# Fitting a nanobody to a helix and its neighbouring strands

How does a binder grip a small hydrophobic patch bordered by charges of both signs? That was the problem posed by this site on V-type sodium ATP synthase subunit F, from Bacillota. A helix offered alanines and an isoleucine among arginine and lysine side chains, a nearby strand added a phenylalanine, and a loop carried adjacent aspartates. Covering nonpolar surface is generally favourable, but taking water away from a charge without supplying a partner is costly.

The target sequence: MKSVIISADNVTNLGMRLAGITGFVAKNEAEMRRAFKAATIDDTLGVVIITEEVFNTIKDEVTKHKDKGKKPLVVTIPGRKGLEDKDFLMKYIKGSIGIKVD

The starting nanobody, 119 residues long: QVKLQESGGGLVQPGESLTLSCAVSVRLSDLIKVGWYRQAPGKQREMVASILLGELISYLDSVKGRFTVSRDNTKNTVKLQMNSLKPEDTAIYYCNAALDRDGEVYHYWGQGTQVTVSS

Modelled complex:
């Protein structure tokens, strides 16, 4: 399963990259919308992870995508918590998308 | 209207390399996605490599480590370096681009270039 993270800050993005998840840093609403649109058209992505800040900024577009019921799944993660605790972040993501952890 | 022109296909021996090139009629920075697809006879078209927003590169698992996609914004070209070619890489390779215009995504395709790896 391929995933991408869209975050508003470099530190969150770096933390996710260290956990093996690549993504985009989007500093403003226009960049967030462009990154989200690009992620929704990529046939290889099953999950798009966005931070709470990104969700709150582009909520209308995220909601519209979720209403279509199509891939990719959109998962919203807590901001600073996801950055500071790698194990918590991975458990949170796996729980949100229904992946069991052994 | 976005026009895409592939070049660089041909007949090669297993283990050899080819470089495919795609000339794009608009600035690459205007596109949300560029990449390469391939279609072998009797098979569905599959993504080989893509560049999302000029940043996120993805590859088909079977070509990872052998193929490299890149772009040259100055020349408005997208390239696919194909190393260690195998007979199963034989296909028509298509350049693909996506443009977001007024909230609608438009996909554009080149005419394709044949890559044949002898068995």
């Amino acid at each position: 399963m391929k995933s991408v993270i869209i975050s508003a800050d470099n530190v969150t993005n770096l933390g996710m990259r260290l956990a093996g998840i690549t993504g985009f840093v989007a500093k403003n609403e226009a960049e967030m919308r462009r990154a989200f649109k690009a992620a929704t058209i990529d046939d290889t992505l099953g999950v798009v992870i966005i931070t709470e800040e990104v969700f709150n900024t582009i909520k209308d577009e995220v909601t519209k995508h979720k209403d279509k019921g199509k891939k990719p799944l959109v998962v919203t993660i807590p901001g600073r918590k996801g950055l500071e605790d790698k194990d918590f972040l991975m458990k949170y993501i796996k729980g949100s998308i229904g992946i069991k952890v052994d | 209207q976005v026009k895409l022109q592939e070049s660089g296909g041909g007949l090669v021996q297993p283990g050899e390399s080819l470089t495919l090139s795609c000339a794009v009629s608009v600035r690459l920075s205007d596109l949300i996605k560029v990449g390469w697809y391939r279609q072998a006879p009797g098979k569905q078209r599959e993504m080989v490599a893509s560049i999302l927003l000029g940043e996120l590169i993805s590859y088909l698992d079977s070509v990872k480590g052998r193929f490299t996609v890149s772009r040259d914004n100055t020349k408005n070209t997208v390239k696919l370096q194909m190393n260690s070619l195998k007979p199963e890489d034989t296909a028509i390779y298509y350049c693909n681009a996506a443009l977001d215009r007024d909230g609608e995504v438009y996909h554009y395709w080149g005419q394709g270039t044949q890559v044949t790896v002898s068995s």

Every statement about binding here came from a prediction, and the structures were likewise computed rather than measured. A script chose the mutations, making each on the best design so far, called the template. Residues were numbered sequentially along each chain, not by an antibody scheme.

## CDR1 and CDR2 against the helix

What the L52T variant did to predicted binding, relative to the starting template, was reduce it. In the binder's CDR2, Leu52 had rested against the target's Ala38 and Asp42, where the helix gave way to a loop. Threonine still met Ala38 and made a hydrogen bond to Asp42. Meanwhile, other CDR2 residues gained contacts, and the binder's framework lost its links to the target's Asp43 and Thr44. The new polar interactions apparently did not repay the loss of leucine's larger nonpolar surface, and leucine stayed.

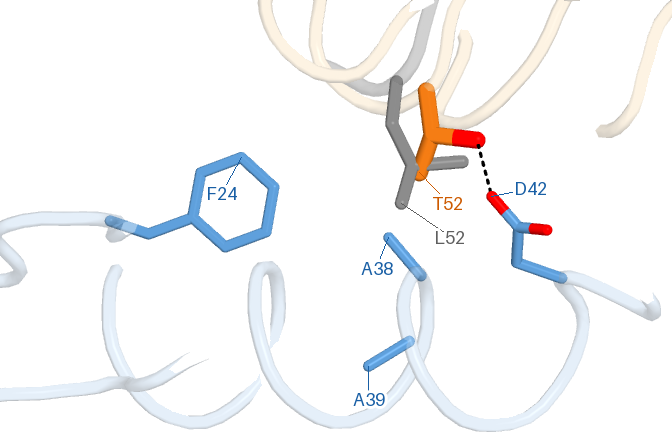
L52T beside the target's Phe24, Ala38, Ala39 and Asp42, with the old side chain in gray, the new one in orange and target residues in blue. Each close-up shows one of several predicted models, with close polar atoms joined by dashes; only those that persist from model to model count as bonds in the text.

The S29D variant, set against the template, was predicted to be an equivalent binder. Ser29 in CDR1 had formed a backbone hydrogen bond with the target's Arg34, whereas aspartate found no lasting partner. Elsewhere, the binder's Ile57 gained a backbone hydrogen bond with the target's Lys2. Adding an acid on this side of the interface was not enough to create a salt bridge, and the mutation was not kept.

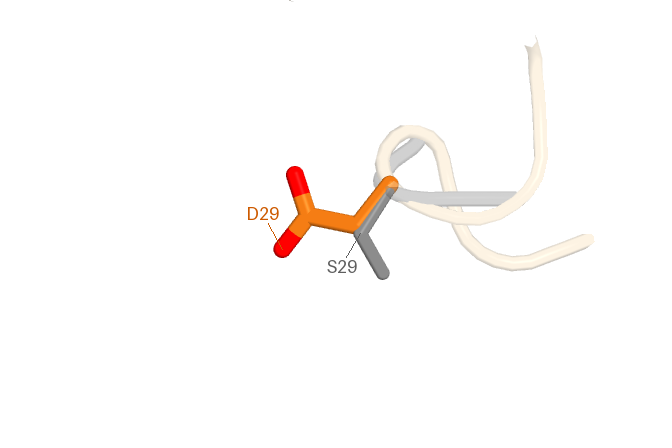
S29D on the binder, with no target residue near enough to be drawn.

The L53F variant's modelled grip on the target was far looser than before. The binder's Leu53 had lain between strand and helix, touching the target's Phe24, Arg34, Ala35 and Ala38. With phenylalanine there, the nanobody could not be placed reliably, so there were no new contacts to interpret. A rigid ring may have been too bulky for the space that leucine filled.

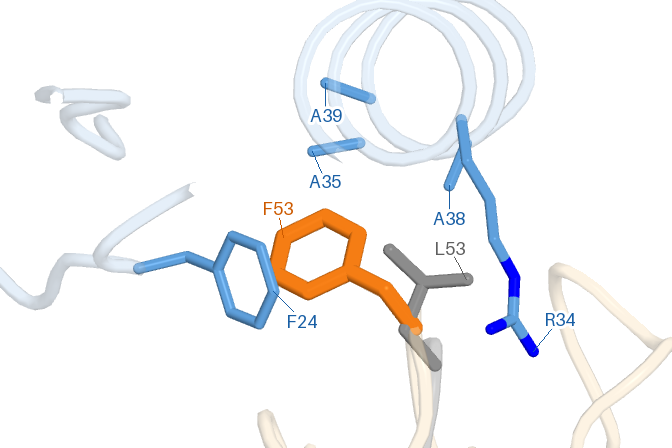
L53F among the target's Phe24, Arg34, Ala35, Ala38 and Ala39.

With L53E in place, predicted binding fell steeply. Again, no dependable arrangement of the complex emerged. Glutamate might in principle have paired with the target's Arg34, but leucine's other neighbours were nonpolar, a poor setting for a carboxylate. Together, the substitutions suggested that this position needed both hydrophobic character and the appropriate shape. Leu53 remained.

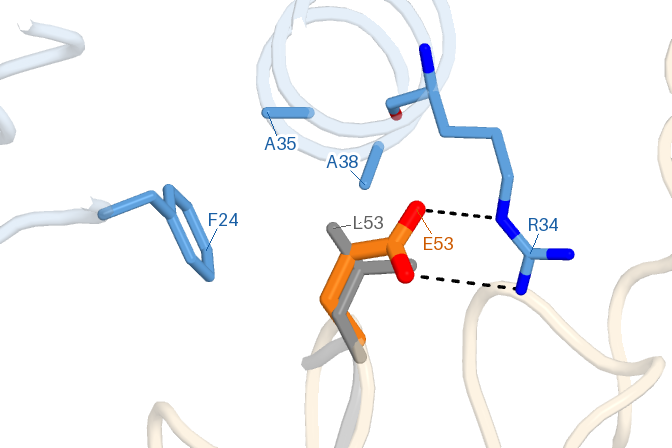
L53E with the target's Phe24, Arg34, Ala35 and Ala38.

The L31F variant was expected to bind about as tightly as the template. Leu31 in CDR1 had engaged the target's Arg34 through a backbone hydrogen bond, and phenylalanine only grazed that residue. Neither side chain packed substantially against the target, which may explain why the exchange mattered little. The template was unchanged.

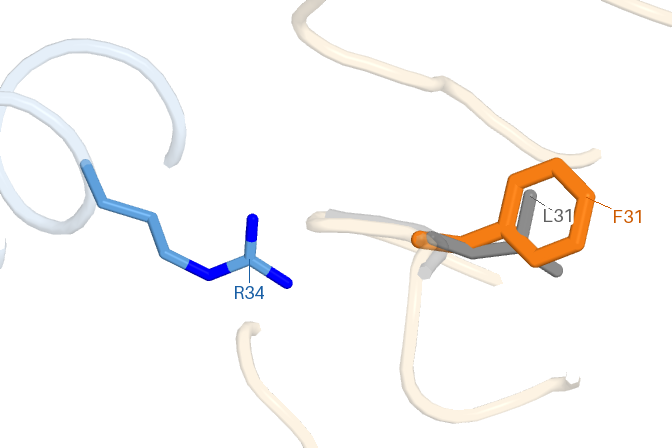
L31F near the target's Arg34.

For I32H, the affinity prediction was a decline from the template. The binder's Ile32 had stretched along the target helix, against Arg34, Lys37, Ala38 and Ile41. The histidine variant's position on the target was uncertain. Arginine and lysine have hydrocarbon stems beneath their charged tips, so this surface probably suited the retained isoleucine better than a polar ring.

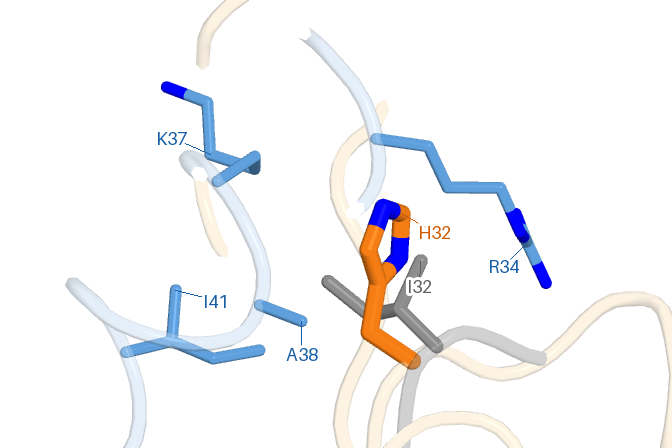
I32H alongside the target's Arg34, Lys37, Ala38 and Ile41.

The effect of L31Q on computed binding was to reduce it sharply. The variant yielded no trustworthy docking geometry, and the backbone hydrogen bond between the binder's Leu31 and the target's Arg34 did not explain such sensitivity to the side chain. Since phenylalanine had been tolerated, one possibility was that a hydrophobic residue here helped hold CDR1 in shape. Leucine was kept.

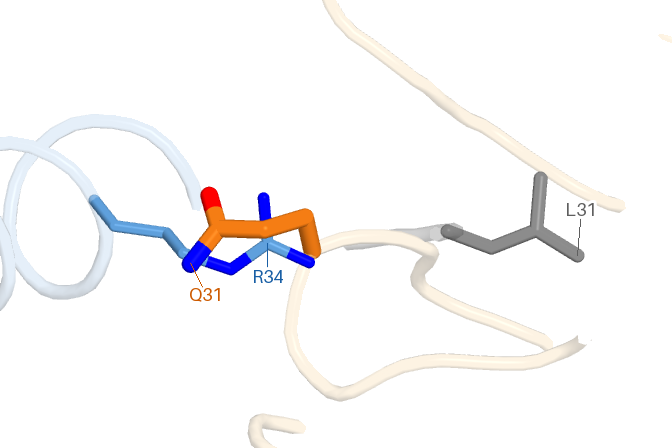
L31Q near the target's Arg34, with the variant laid onto the earlier design's pose.

Set against the template, the L52F variant was a much weaker binder in the prediction. Leucine's fit against the target's Ala38 and Asp42 gave way to a complex too uncertain to read. With both a smaller polar residue and a larger aromatic one faring worse, binder position 52 seemed to prefer a medium-sized aliphatic side chain. The starting sequence was still the template.

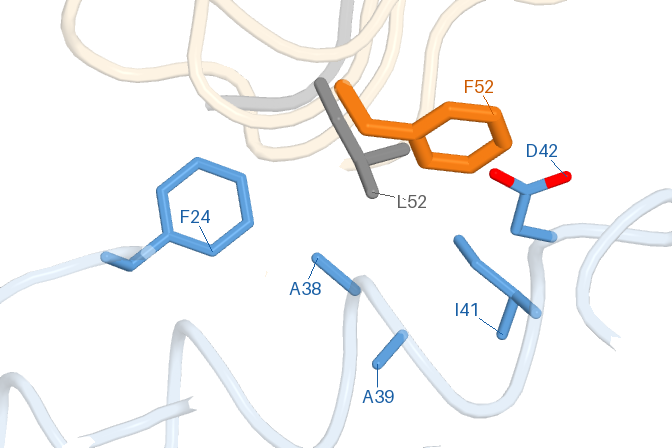
L52F with the target's Phe24, Ala38, Ala39, Ile41 and Asp42.

## CDR2 at the strands

The E55K variant's predicted grip was tighter than before. The binder's Glu55 had leaned on the target's Phe24. Lysine kept that contact, reached Thr22 and donated a hydrogen bond to the backbone of Gly23.

Its neighbours adjusted too. The binder's Leu56 moved from the target's Phe24 to Thr22, while binder residues Ile57 and Ser58 formed hydrogen bonds with the target's Lys2 and Thr44, respectively. A bond from framework Tyr37 to the target's Asp43 disappeared. Removing a negative charge may have let CDR2 settle more comfortably against the strands, although this variant alone could not separate that effect from lysine's new contacts. E55K was carried into the template.

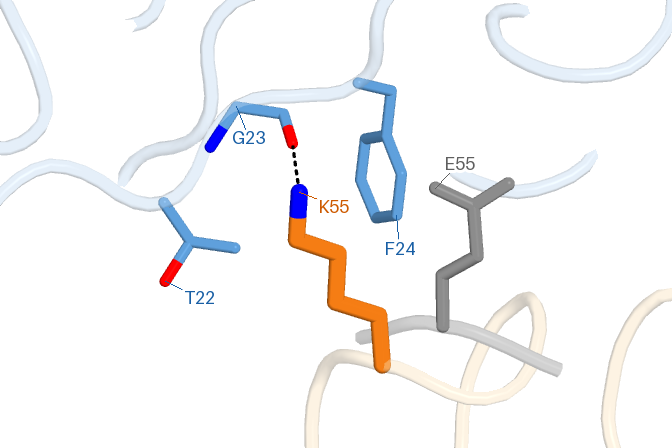
E55K beside the target's Thr22, Gly23 and Phe24.

## CDR3 along the helix

With H107Y added, modelled binding rose. In CDR3, histidine had only brushed the target's Ile41, and tyrosine did the same, so the local contacts did not explain the gain. A salt bridge appeared elsewhere, between the binder's Lys33 and the target's Asp42, which raised the possibility of an indirect effect on how the nanobody sat. The template now carried E55K and H107Y.

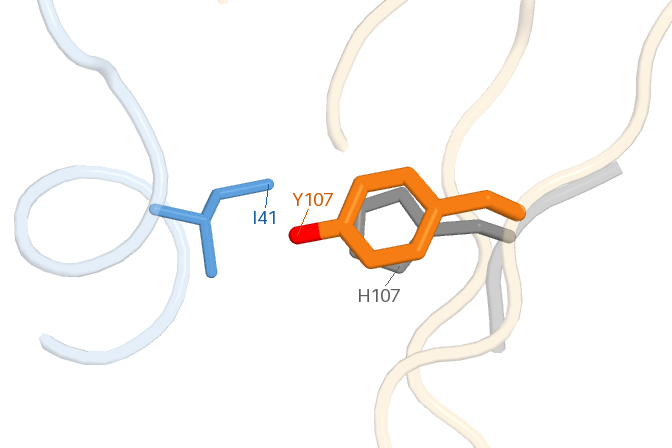
H107Y near the target's Ile41.

The V105K variant was expected to bind far more weakly than this template. The binder's Val105 had nestled against the target's Lys37 and Ile41. Lysine kept Ile41 but exchanged Lys37 for Thr40, plausibly because the positive charges repelled each other. Farther away, the binder's Ile32 lost its contact with the target's Arg34, and its Lys55 lost the bond to the target's Gly23. New interactions, including a salt bridge from binder Lys33 to target Asp43, evidently did not compensate. Valine stayed.

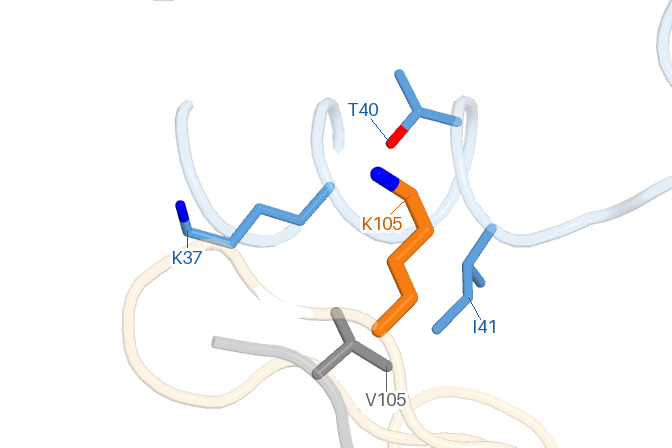
V105K with the target's Lys37, Thr40 and Ile41.

For D100Y, the affinity prediction was a large improvement over the template. The binder's Asp100 had formed a salt bridge with the target's Lys37 in the starting design, but by this stage it made only glancing contact. Tyrosine lay against both Arg34 and Lys37 of the helix, although a backbone hydrogen bond between the binder's Gly103 and that lysine was lost.

An aromatic ring can cover the long stems of basic residues and interact favourably with their charges. That probably offered more than an aspartate which, despite its complementary charge, was hardly engaged. D100Y joined the template.

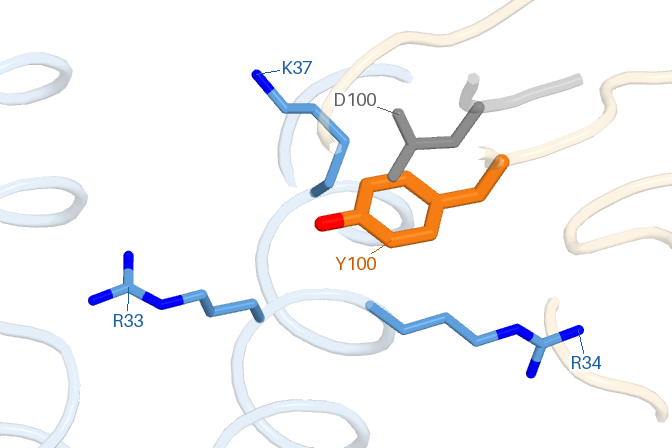
D100Y beside the target's Arg33, Arg34 and Lys37.

## CDR2 across the acidic loop and strands

What S50P did to predicted binding was weaken it greatly. The binder's Ser50 had only skimmed the target's Asp42, and proline made no consistent contact. The binder's Ser58 also lost its hydrogen bond to the target's Lys2 and its packing against Thr44, while binder residues Met47 and Tyr100 picked up contacts. Proline restricts the backbone and lacks an amide hydrogen, so it may have distorted the base of CDR2. The mutation was dropped.

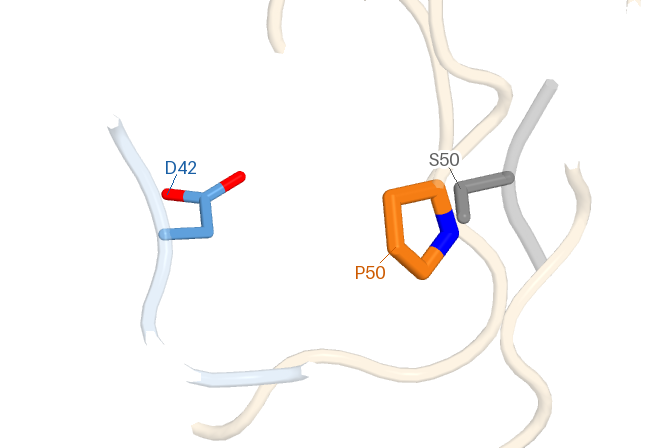
S50P near the target's Asp42.

The K55I variant, compared with the template, was computed to be an equivalent binder. Isoleucine kept contact with the target's Phe24 but gave up lysine's contact with Thr22 and its hydrogen bond to Gly23. This put E55K in a different light: neither the positive charge nor that bond appeared essential. The earlier gain more likely came from removing glutamate while retaining some hydrocarbon against the ring. With no advantage to switching, Lys55 stayed.

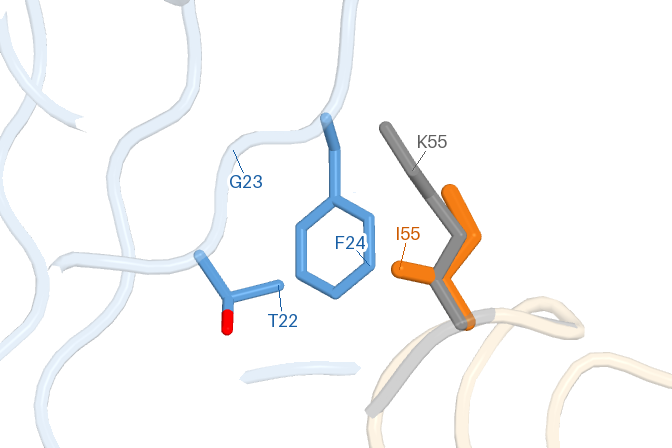
K55I beside the target's Thr22, Gly23 and Phe24.

When L52F was tried on the updated template, its modelled grip was far looser than before. This time the contacts could be read. Phenylalanine lay against the target's Ile41 and Asp42, having left Ala38. The salt bridge from binder Lys33 to target Asp42 vanished, as did the packing of binder Ser58 against target Thr44. This supported the idea that the ring could not occupy leucine's space without disturbing its neighbours, and Leu52 was retained.

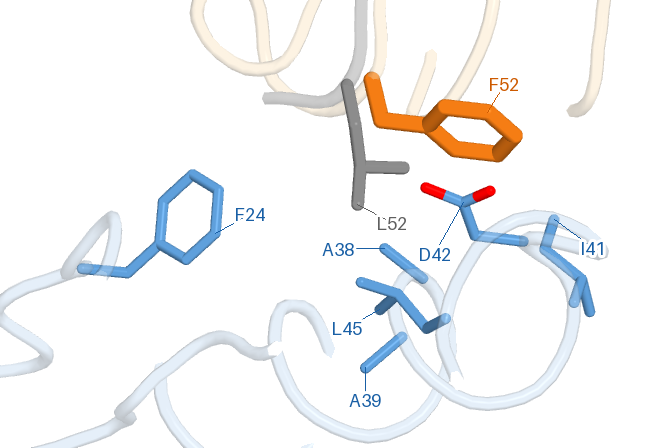
L52F among the target's Phe24, Ala38, Ala39, Ile41, Asp42 and Leu45.

With L56V in place, predicted binding fell. The binder's Leu56 had spanned the target's Lys2, Thr22 and Leu45, connecting the strands with the loop. Valine touched Thr22 and Phe24 but no longer reached Lys2 or Leu45. Both side chains are hydrophobic, so the likely difference was valine's shorter reach and its branching close to the backbone. The template kept leucine.

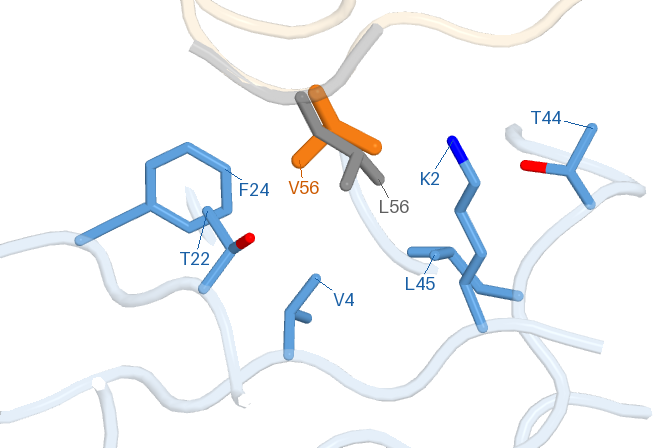
L56V with the target's Lys2, Val4, Thr22, Phe24, Thr44 and Leu45.

## The whole interface

The best design combined E55K, H107Y and D100Y. It was predicted to bind far better than the starting nanobody, and its interface was modelled with confidence.

Its sequence: QVKLQESGGGLVQPGESLTLSCAVSVRLSDLIKVGWYRQAPGKQREMVASILLGKLISYLDSVKGRFTVSRDNTKNTVKLQMNSLKPEDTAIYYCNAALYRDGEVYYYWGQGTQVTVSS

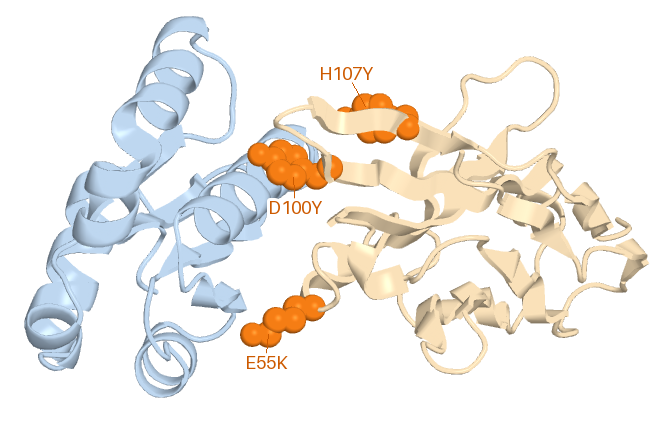
The whole final complex, with the target in pale blue, the binder in pale orange and the side chains changed by E55K, D100Y and H107Y as orange spheres.

The predictions favoured an aliphatic core on the binder. Ile32, Leu52 and Leu53 gathered around the target's Ala38, with Leu53 extending to its Phe24. The binder's Val105 covered the target's Lys37 and Ile41, and binder position 56 did better with leucine's reach than with valine. Tyrosine was favoured in CDR3, most strongly at position 100, against the target's Arg34 and Lys37, and also at 107, which rested on the target's Ile41 in the final model.

Around that core, the favoured design paired its Lys33 with the target's Asp42 and used Ile57 and Ser58 for hydrogen bonds to the target's Lys2, with Ser58 also bonding to Thr44. Binder position 55 accepted lysine or isoleucine, and position 31 accepted leucine or phenylalanine.

On the binder, the predictions argued against phenylalanine at 52 or 53, glutamate at 53 or 55, lysine at 105, proline at 50, and the polar replacements tried at 31, 32 and 52. Overall, they favoured closely fitting aliphatic side chains over the target's alanines, an aromatic ring against its long basic residues, and polar partners around the rim.